Side-chain preferences of a nanobody at an oxidoreductase surface

A proline in a loop of the target, an oxidoreductase, lay at the centre of the site examined here, with a histidine beside it and helical residues on either side. A nanobody directed at this surface was altered one substitution at a time, and each variant was compared with the parent, meaning the best design up to that point. All structures and binding outcomes were computed, and none came from an assay.

The target sequence, possibly a single domain of the protein, was: MTKIWKEGGFVNDDPWVVETEEVKAGSNEKAILGLDAFLEQAAGGASGLGVLIAPADDVTRLAPHLDRIALVALGFPAFNDGRAFSHASLLRSRLGFEGEVRAVGDVLIDQIPLMLRCGVDSFAVTNATAIKMLSEGRLPGIANHYQPTAKPSTDAKSYSWRRVS

The starting nanobody was: QLQLVESGGGLVQPGGSLRLSCEASGFIFGITIEAWYRQAPGKQRELVAFIYSDGGTVYADSVKGRFTISRDNAKNTVYLQMNSLRPEDTAIYYCAKYVIYYDRPMEIYWGKGTPVTVSS

This is the structural model for those sequences.
Amino acid sequence: MTKIWKEGGFVNDDPWVVETEEVKAGSNEKAILGLDAFLEQAAGGASGLGVLIAPADDVTRLAPHLDRIALVALGFPAFNDGRAFSHASLLRSRLGFEGEVRAVGDVLIDQIPLMLRCGVDSFAVTNATAIKMLSEGRLPGIANHYQPTAKPSTDAKSYSWRRVS
Amino acid sequence: QLQLVESGGGLVQPGGSLRLSCEASGFIFGITIEAWYRQAPGKQRELVAFIYSDGGTVYADSVKGRFTISRDNAKNTVYLQMNSLRPEDTAIYYCAKYVIYYDRPMEIYWGKGTPVTVSS
Repeated sequence: MTKIWKEGGFVNDDPWVVETEEVKAGSNEKAILGLDAFLEQAAGGASGLGVLIAPADDVTRLAPHLDRIALVALGFPAFNDGRAFSHASLLRSRLGFEGEVRAVGDVLIDQIPLMLRCGVDSFAVTNATAIKMLSEGRLPGIANHYQPTAKPSTDAKSYSWRRVS
Repeated sequence: QLQLVESGGGLVQPGGSLRLSCEASGFIFGITIEAWYRQAPGKQRELVAFIYSDGGTVYADSVKGRFTISRDNAKNTVYLQMNSLRPEDTAIYYCAKYVIYYDRPMEIYWGKGTPVTVSS
């Protein structure tokens, strides 16, 4: 089961669905399109779109269409491939994209701190251990993690994440 | 500084053809995407066509099959071949260049526009 995580916790009722040949967004959902389908819809004047960028895709093709994009999903493959990190950095620092950037695919919990630093906002998490760690406020390498206690204090907003700016 | 100069606009009858040119002068360090936009009187500027650095192209639905964007890198020039022109193609046509620098944010350069009128 896929859960969407943002800094501060899991998101309920996320509307985004990655479209494939077999899977289409329903009436209450928003489509994340493959790059070619996105480019066709953006050229047709559509806005509020989601687009998936696989590691081999040319993310610079998004440059003229940034105002039509609500969410860019970056595919992280099952093997160690740094292109999605480069895509995130390019989106934020060179293209100036201000919408939501989401990590999808093989999202490894120990890489989330680097993804946050590269400007990723949300994470599609499927690994049960990763979901458990995130629900407990555990994220490797984040300096602002609280240590777990036997009895949580109501005064502890005890969980905060370093924001990549 | 980078300057873009459009040419080739004019008056043409419905069904006719025009070829617009956009010549760039100046120095570019970066990945570039070239585009044609148009703006009819009283309307918002709208996309016509893009050509990406790898040569891939995208067209607005209203011009697909009638217009062709192309590029001659040796002449630093981008073209728009417009065939089967219709009165609704009447607009000022602007070329644009998106320059994606390696060391700073992207910039967009615009030409001053070339008018196209499609009328009997």

Residues were numbered sequentially along each chain rather than by an antibody scheme.

The first substitution, V58→L, fell in CDR2, where the valine only grazed target L39 and A43. One would have expected this variant to bind more tightly than the parent. The leucine settled against both helical residues, its extra carbon probably closing a gap between nonpolar surfaces. It was carried forward.

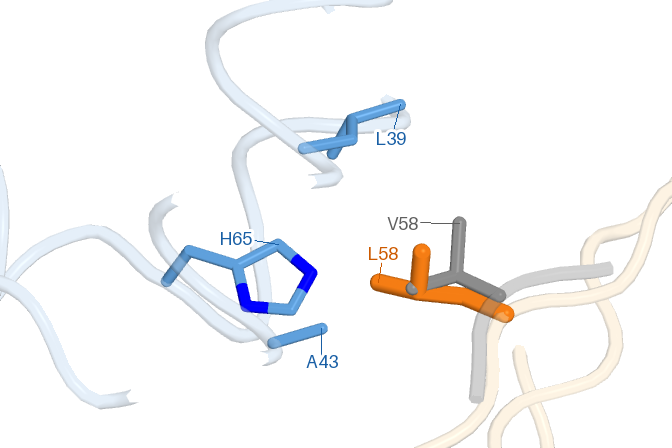
V58→L near target L39, A43 and H65, with the old side chain gray, the new one orange and the target's residues blue. In every panel, a dashed line is a polar contact in that particular model; the description keeps to bonds found in a majority of the models.

Y52→F removed the hydroxyl from a CDR2 tyrosine that lay against target R61 and hydrogen-bonded to target H65. The variant was predicted to be a far weaker binder than the parent. It could not be placed reliably on the target, but since phenylalanine kept the ring, the missing hydrogen bond was the likely cause.

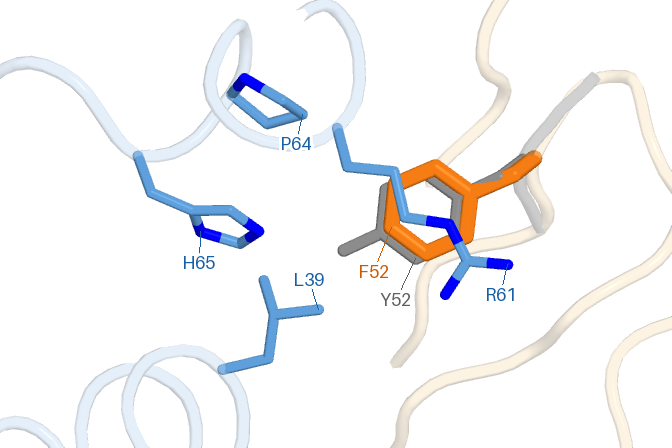
Y52→F laid onto the parent's pose, with target L39, R61, P64 and H65.

Y52→H exchanged the same tyrosine, the partner of target R61 and H65, for a smaller, polar ring. Predicted binding was greatly diminished, and no dependable complex emerged. Although histidine can form hydrogen bonds, it probably could not reach as far as the tyrosine hydroxyl.

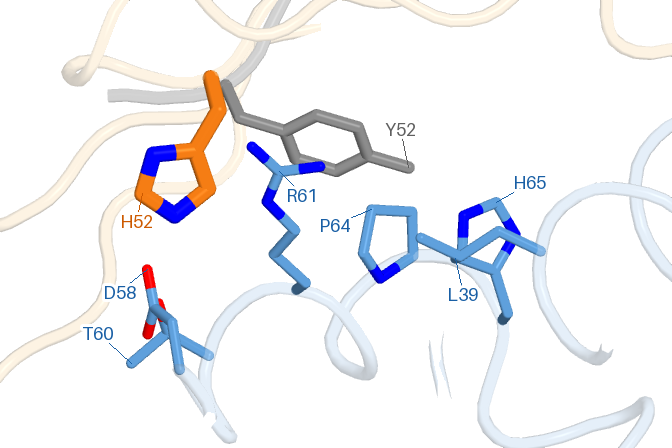
Y52→H superimposed on the parent's pose, near target R61, P64 and H65.

L58→E put an acid in place of the leucine resting on target L39 and A43. One would have expected much weaker binding than from the parent. The binding mode was uncertain, though a carboxylate would plausibly lose water against this nonpolar patch and gain little in return.

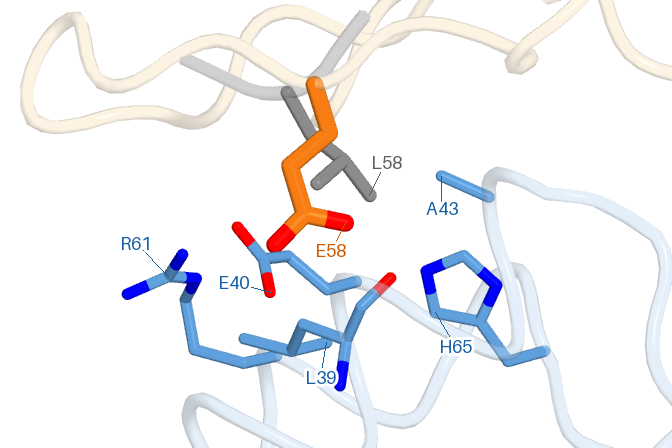
L58→E with target L39, E40, A43, R61 and H65.

In CDR3, I100→F enlarged a side chain that nestled among target T60, A63 and L95. This variant was computed to be a much poorer binder than the parent, and its position on the target was unresolved. Both residues being hydrophobic, the difficulty was presumably one of shape, with a rigid ring unable to fit where the branched chain had.

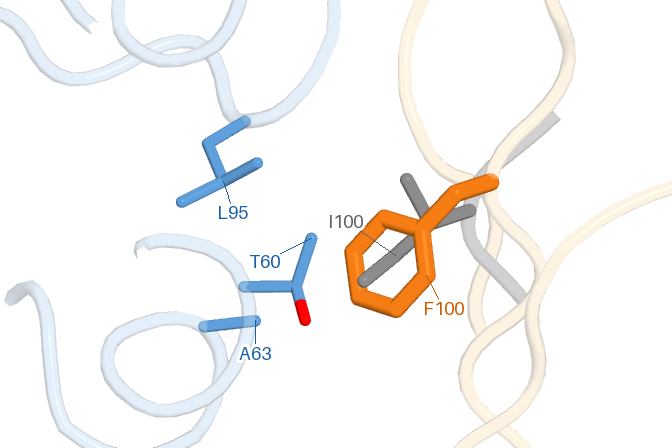
I100→F with target T60, A63 and L95.

I100→S instead offered target T60, A63 and L95 a small, polar replacement for the isoleucine. Modelled binding fell sharply. There was no trustworthy structure to inspect, but serine would probably have left much of that hydrophobic surface uncovered.

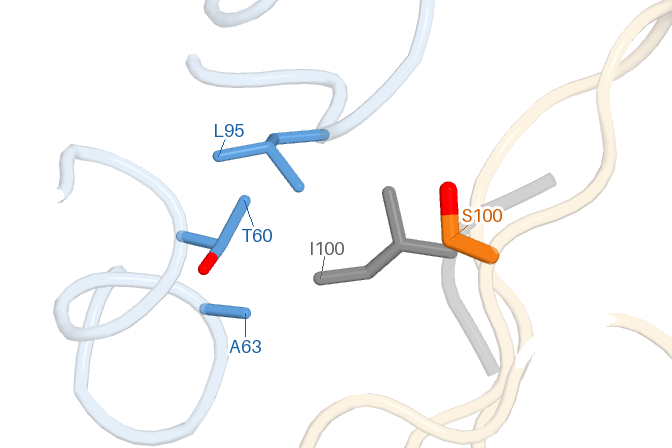
I100→S overlaid on the parent's pose, with target T60, A63 and L95.

L58→D replaced the leucine on target L39 and A43 with the shorter of the two acids. One would have expected this variant to bind far more weakly than the parent. Like the glutamate variant, it lacked a well-defined pose, which suggested that negative charge was a poor exchange for nonpolar contact at either length.

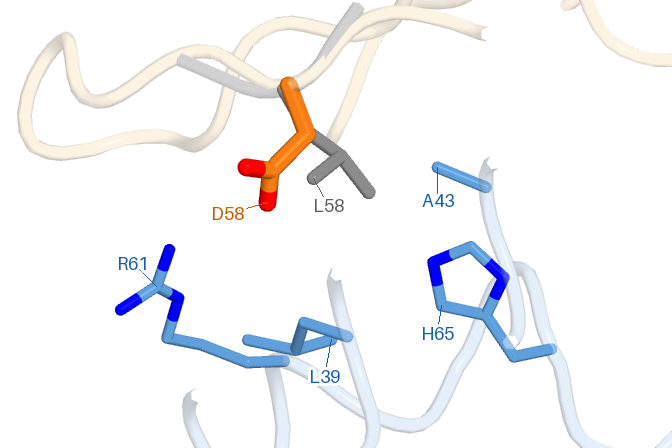
L58→D with target L39, A43, R61 and H65.

D54→N neutralised a CDR2 aspartate that formed a salt bridge with target R61 but also sat near the like charge of target D58. The variant was predicted to be little different from the parent. The asparagine made no persistent contact, so the loss of an attraction may have been offset by relief from a repulsion. The aspartate was retained.

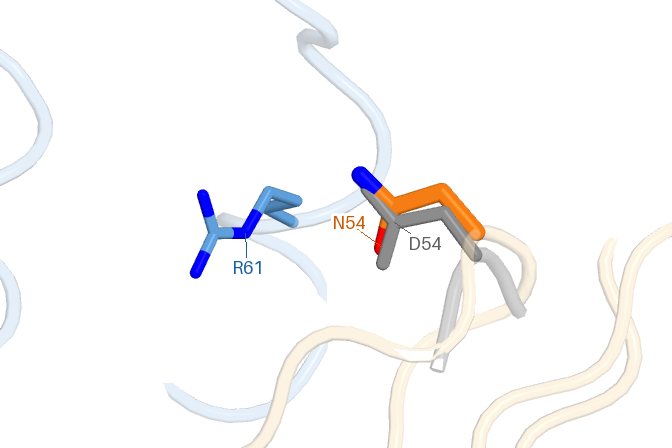
D54→N with target R61.

P105→L altered a CDR3 proline that only brushed target S93 and R94. Predicted binding was enhanced. The leucine lay against target R94, probably using the nonpolar stretch of the arginine side chain, although freeing the backbone from the proline ring may also have helped. This variant, carrying V58→L/P105→L, became the parent.

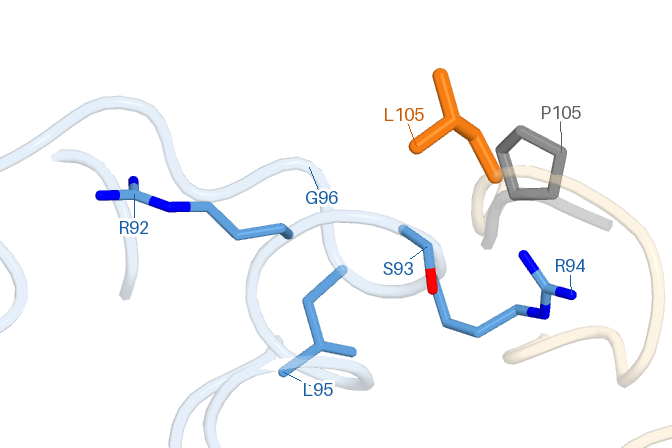
P105→L with target R92, S93, R94, L95 and G96.

Y52→R replaced the tyrosine that, in this parent, contacted target P64 as well as R61 and still hydrogen-bonded to H65. One would have expected a large loss of binding. No convincing pose was found. A flexible cation was probably a poor stand-in for the ring and its hydroxyl, and it may also have been repelled by target R61.

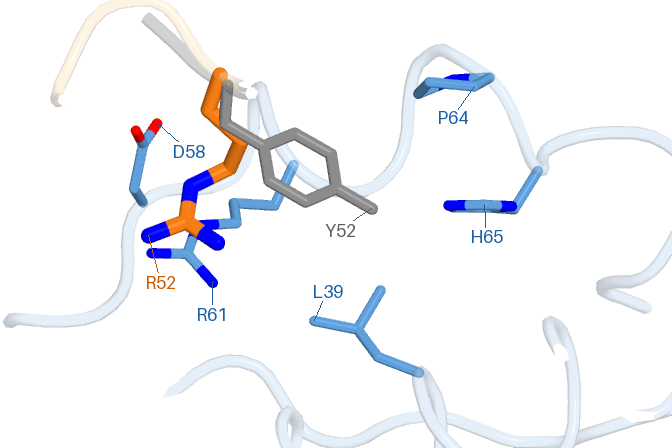
Y52→R laid onto the parent's pose, with target L39, D58, R61, P64 and H65.

S53→R lengthened a CDR2 serine that made only marginal contact with target D58 and T60. The variant was computed to be about as good a binder as the parent and was not kept. The arginine did form a salt bridge with target D58, but the cost of desolvating and ordering a long side chain may have cancelled the gain.

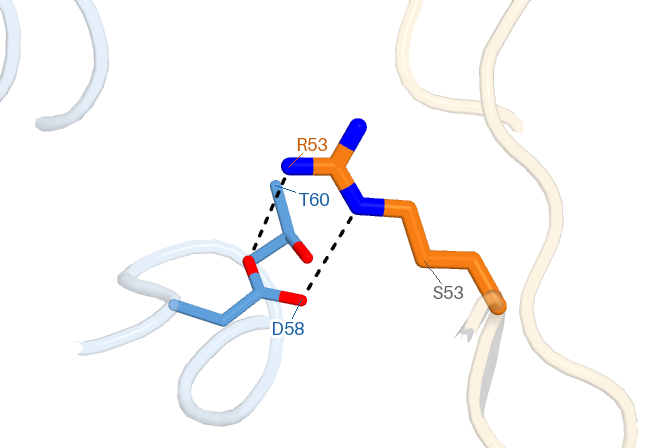
S53→R with target D58 and T60.

F50→L removed a CDR2 ring that rested on target P64 and H65. Modelled binding was enhanced. The leucine kept only the contact with P64, but its neighbours adjusted: binder Y52 gained a hydrogen bond to the backbone of target R61, binder Y98 came against target A63, and binder D54 no longer lay close to target D58. The smaller side chain may thus have let the surrounding loops seat more favourably. The parent now carried F50→L/V58→L/P105→L.

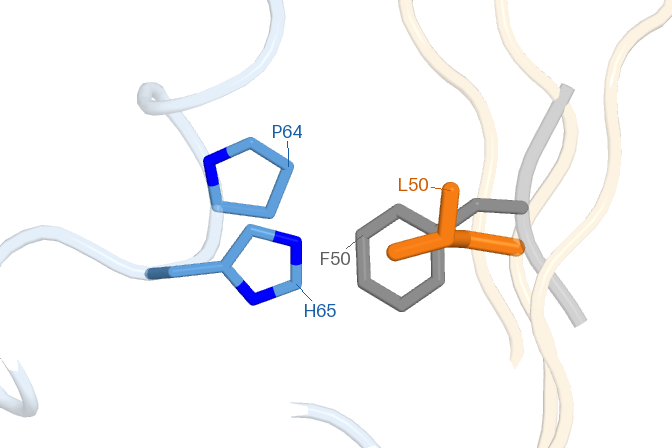
F50→L with target P64 and H65.

Y59→L changed a CDR2 tyrosine that scarcely reached target A43. One would have expected this variant to bind about as tightly as the parent. The leucine was similarly peripheral, which probably explained the indifference, although binder Y52 lost its hydrogen bond to the backbone of target R61. The substitution was not adopted.

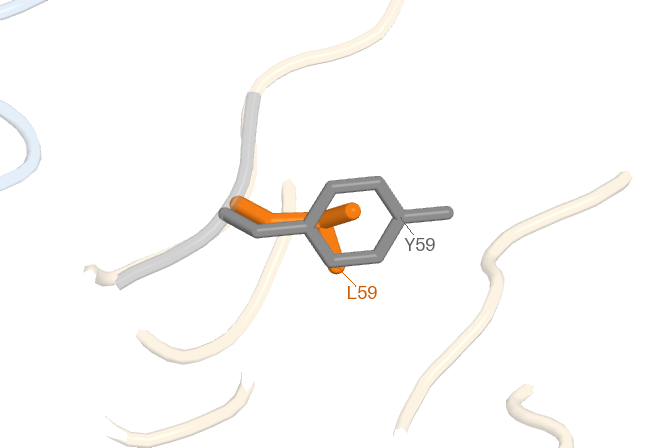
Y59→L, with no target residue near enough to be drawn.

Y98→E placed an acid where a CDR3 tyrosine covered target A63 and P64. The variant was predicted to be a far weaker binder than the parent, and its contacts could not be assigned with confidence. The likely reason was that a broad ring suited these small nonpolar residues, whereas a carboxylate found no partner in them.

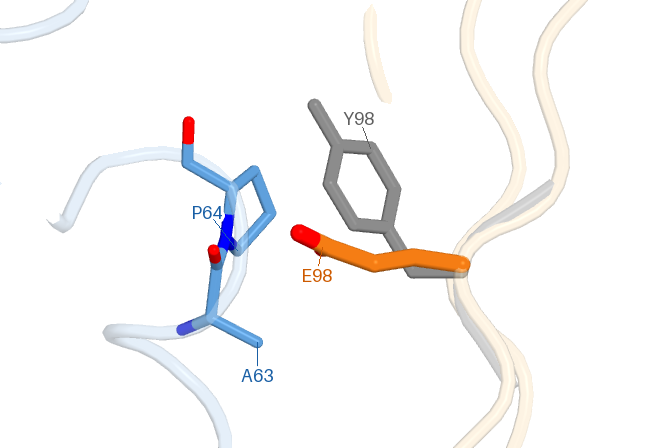
Y98→E superimposed on the parent's pose, with target A63 and P64.

I100→E introduced a charge in place of the isoleucine seated on target T60, A63 and L95. Predicted binding was diminished. The glutamate only skimmed target T60 and R94, so lost hydrophobic packing was the probable cause. The contacts did not explain why the penalty was milder than for phenylalanine or serine, which had been tested in an earlier parent.

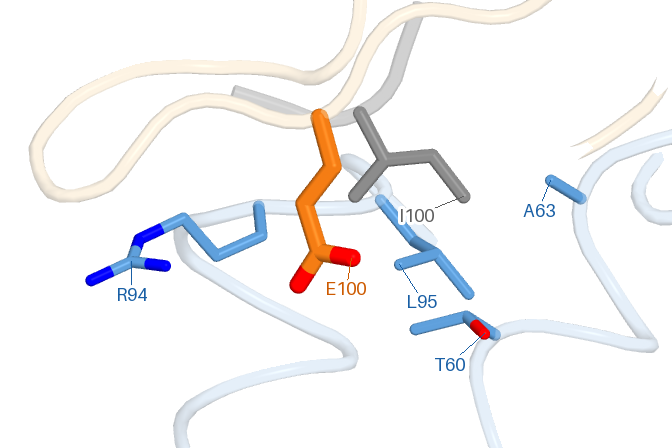
I100→E with target T60, A63, R94 and L95.

In CDR1, I31→H replaced an isoleucine in glancing contact with target T60. One would have expected roughly the same affinity as the parent's. The histidine formed a hydrogen bond to T60, but this may merely have replaced bonds that both groups had made with water. The isoleucine stayed.

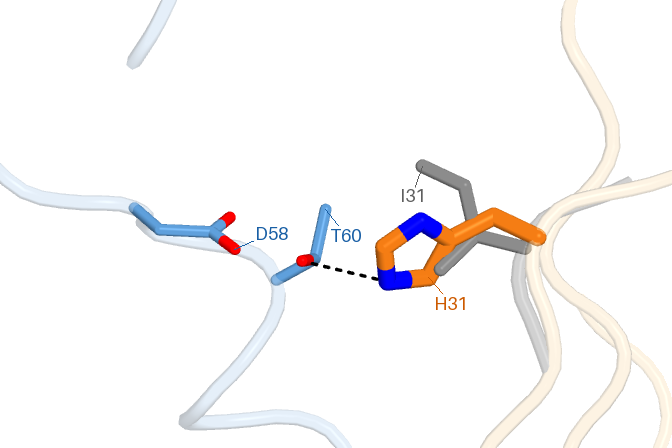
I31→H with target D58 and T60.

L50→I swapped the leucine lying on target P64 for its isomer. The variant was essentially no different from the parent in computed binding and was set aside. The isoleucine still met P64, which was apparently sufficient, even though binder Y52 lost its bond to the backbone of target R61 and binder I100 lost contact with target A63.

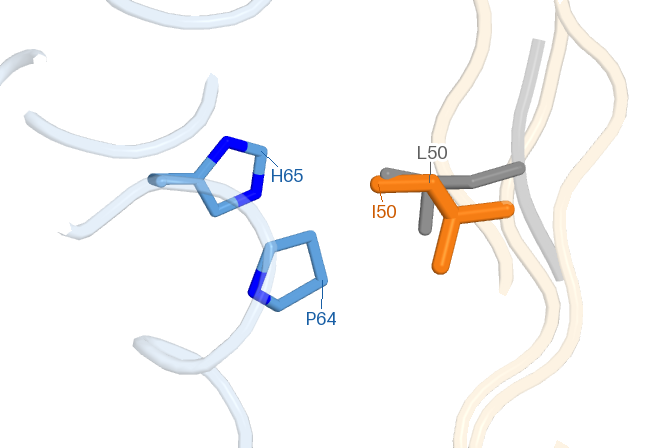
L50→I with target P64 and H65.

The best design overall was therefore F50→L/V58→L/P105→L, which was predicted to bind far better than the starting nanobody and had a confidently modelled interface.

Its sequence was: QLQLVESGGGLVQPGGSLRLSCEASGFIFGITIEAWYRQAPGKQRELVALIYSDGGTLYADSVKGRFTISRDNAKNTVYLQMNSLRPEDTAIYYCAKYVIYYDRLMEIYWGKGTPVTVSS

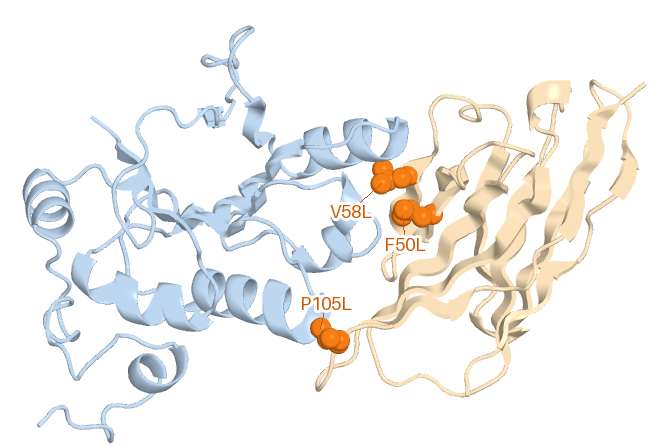
The whole final complex, with the target pale blue, the binder pale orange and the side chains that differ from the start shown as orange spheres.

Taken together, the predictions favoured a closely fitted, largely nonpolar surface around target P64. Binder I33, L50 and Y98 enclosed that proline, with leucine or isoleucine preferred over phenylalanine at position 50 and tyrosine strongly preferred over glutamate at 98. Binder I100 covered target T60, A63 and L95, and it outperformed bulkier, smaller and charged alternatives. On the flanks, leucines at binder positions 58 and 105 turned marginal contacts into packing, the first on target L39 and A43 and the second on target R94. Binder M106 lay against target A63, L66 and L95, and the backbones of binder Y101 and M106 hydrogen-bonded to target R94, although these two binder residues, like I33, were never varied.

Among polar side chains, the predictions most clearly favoured tyrosine at binder position 52, with its ring against target R61 and its hydroxyl within reach of target H65. They argued against replacing it, even with phenylalanine, and against placing acids at binder positions 58, 98 or 100. An added salt bridge or hydrogen bond from position 53 or 31 made little difference, and the gains in predicted affinity came instead from aliphatic side chains of suitable size.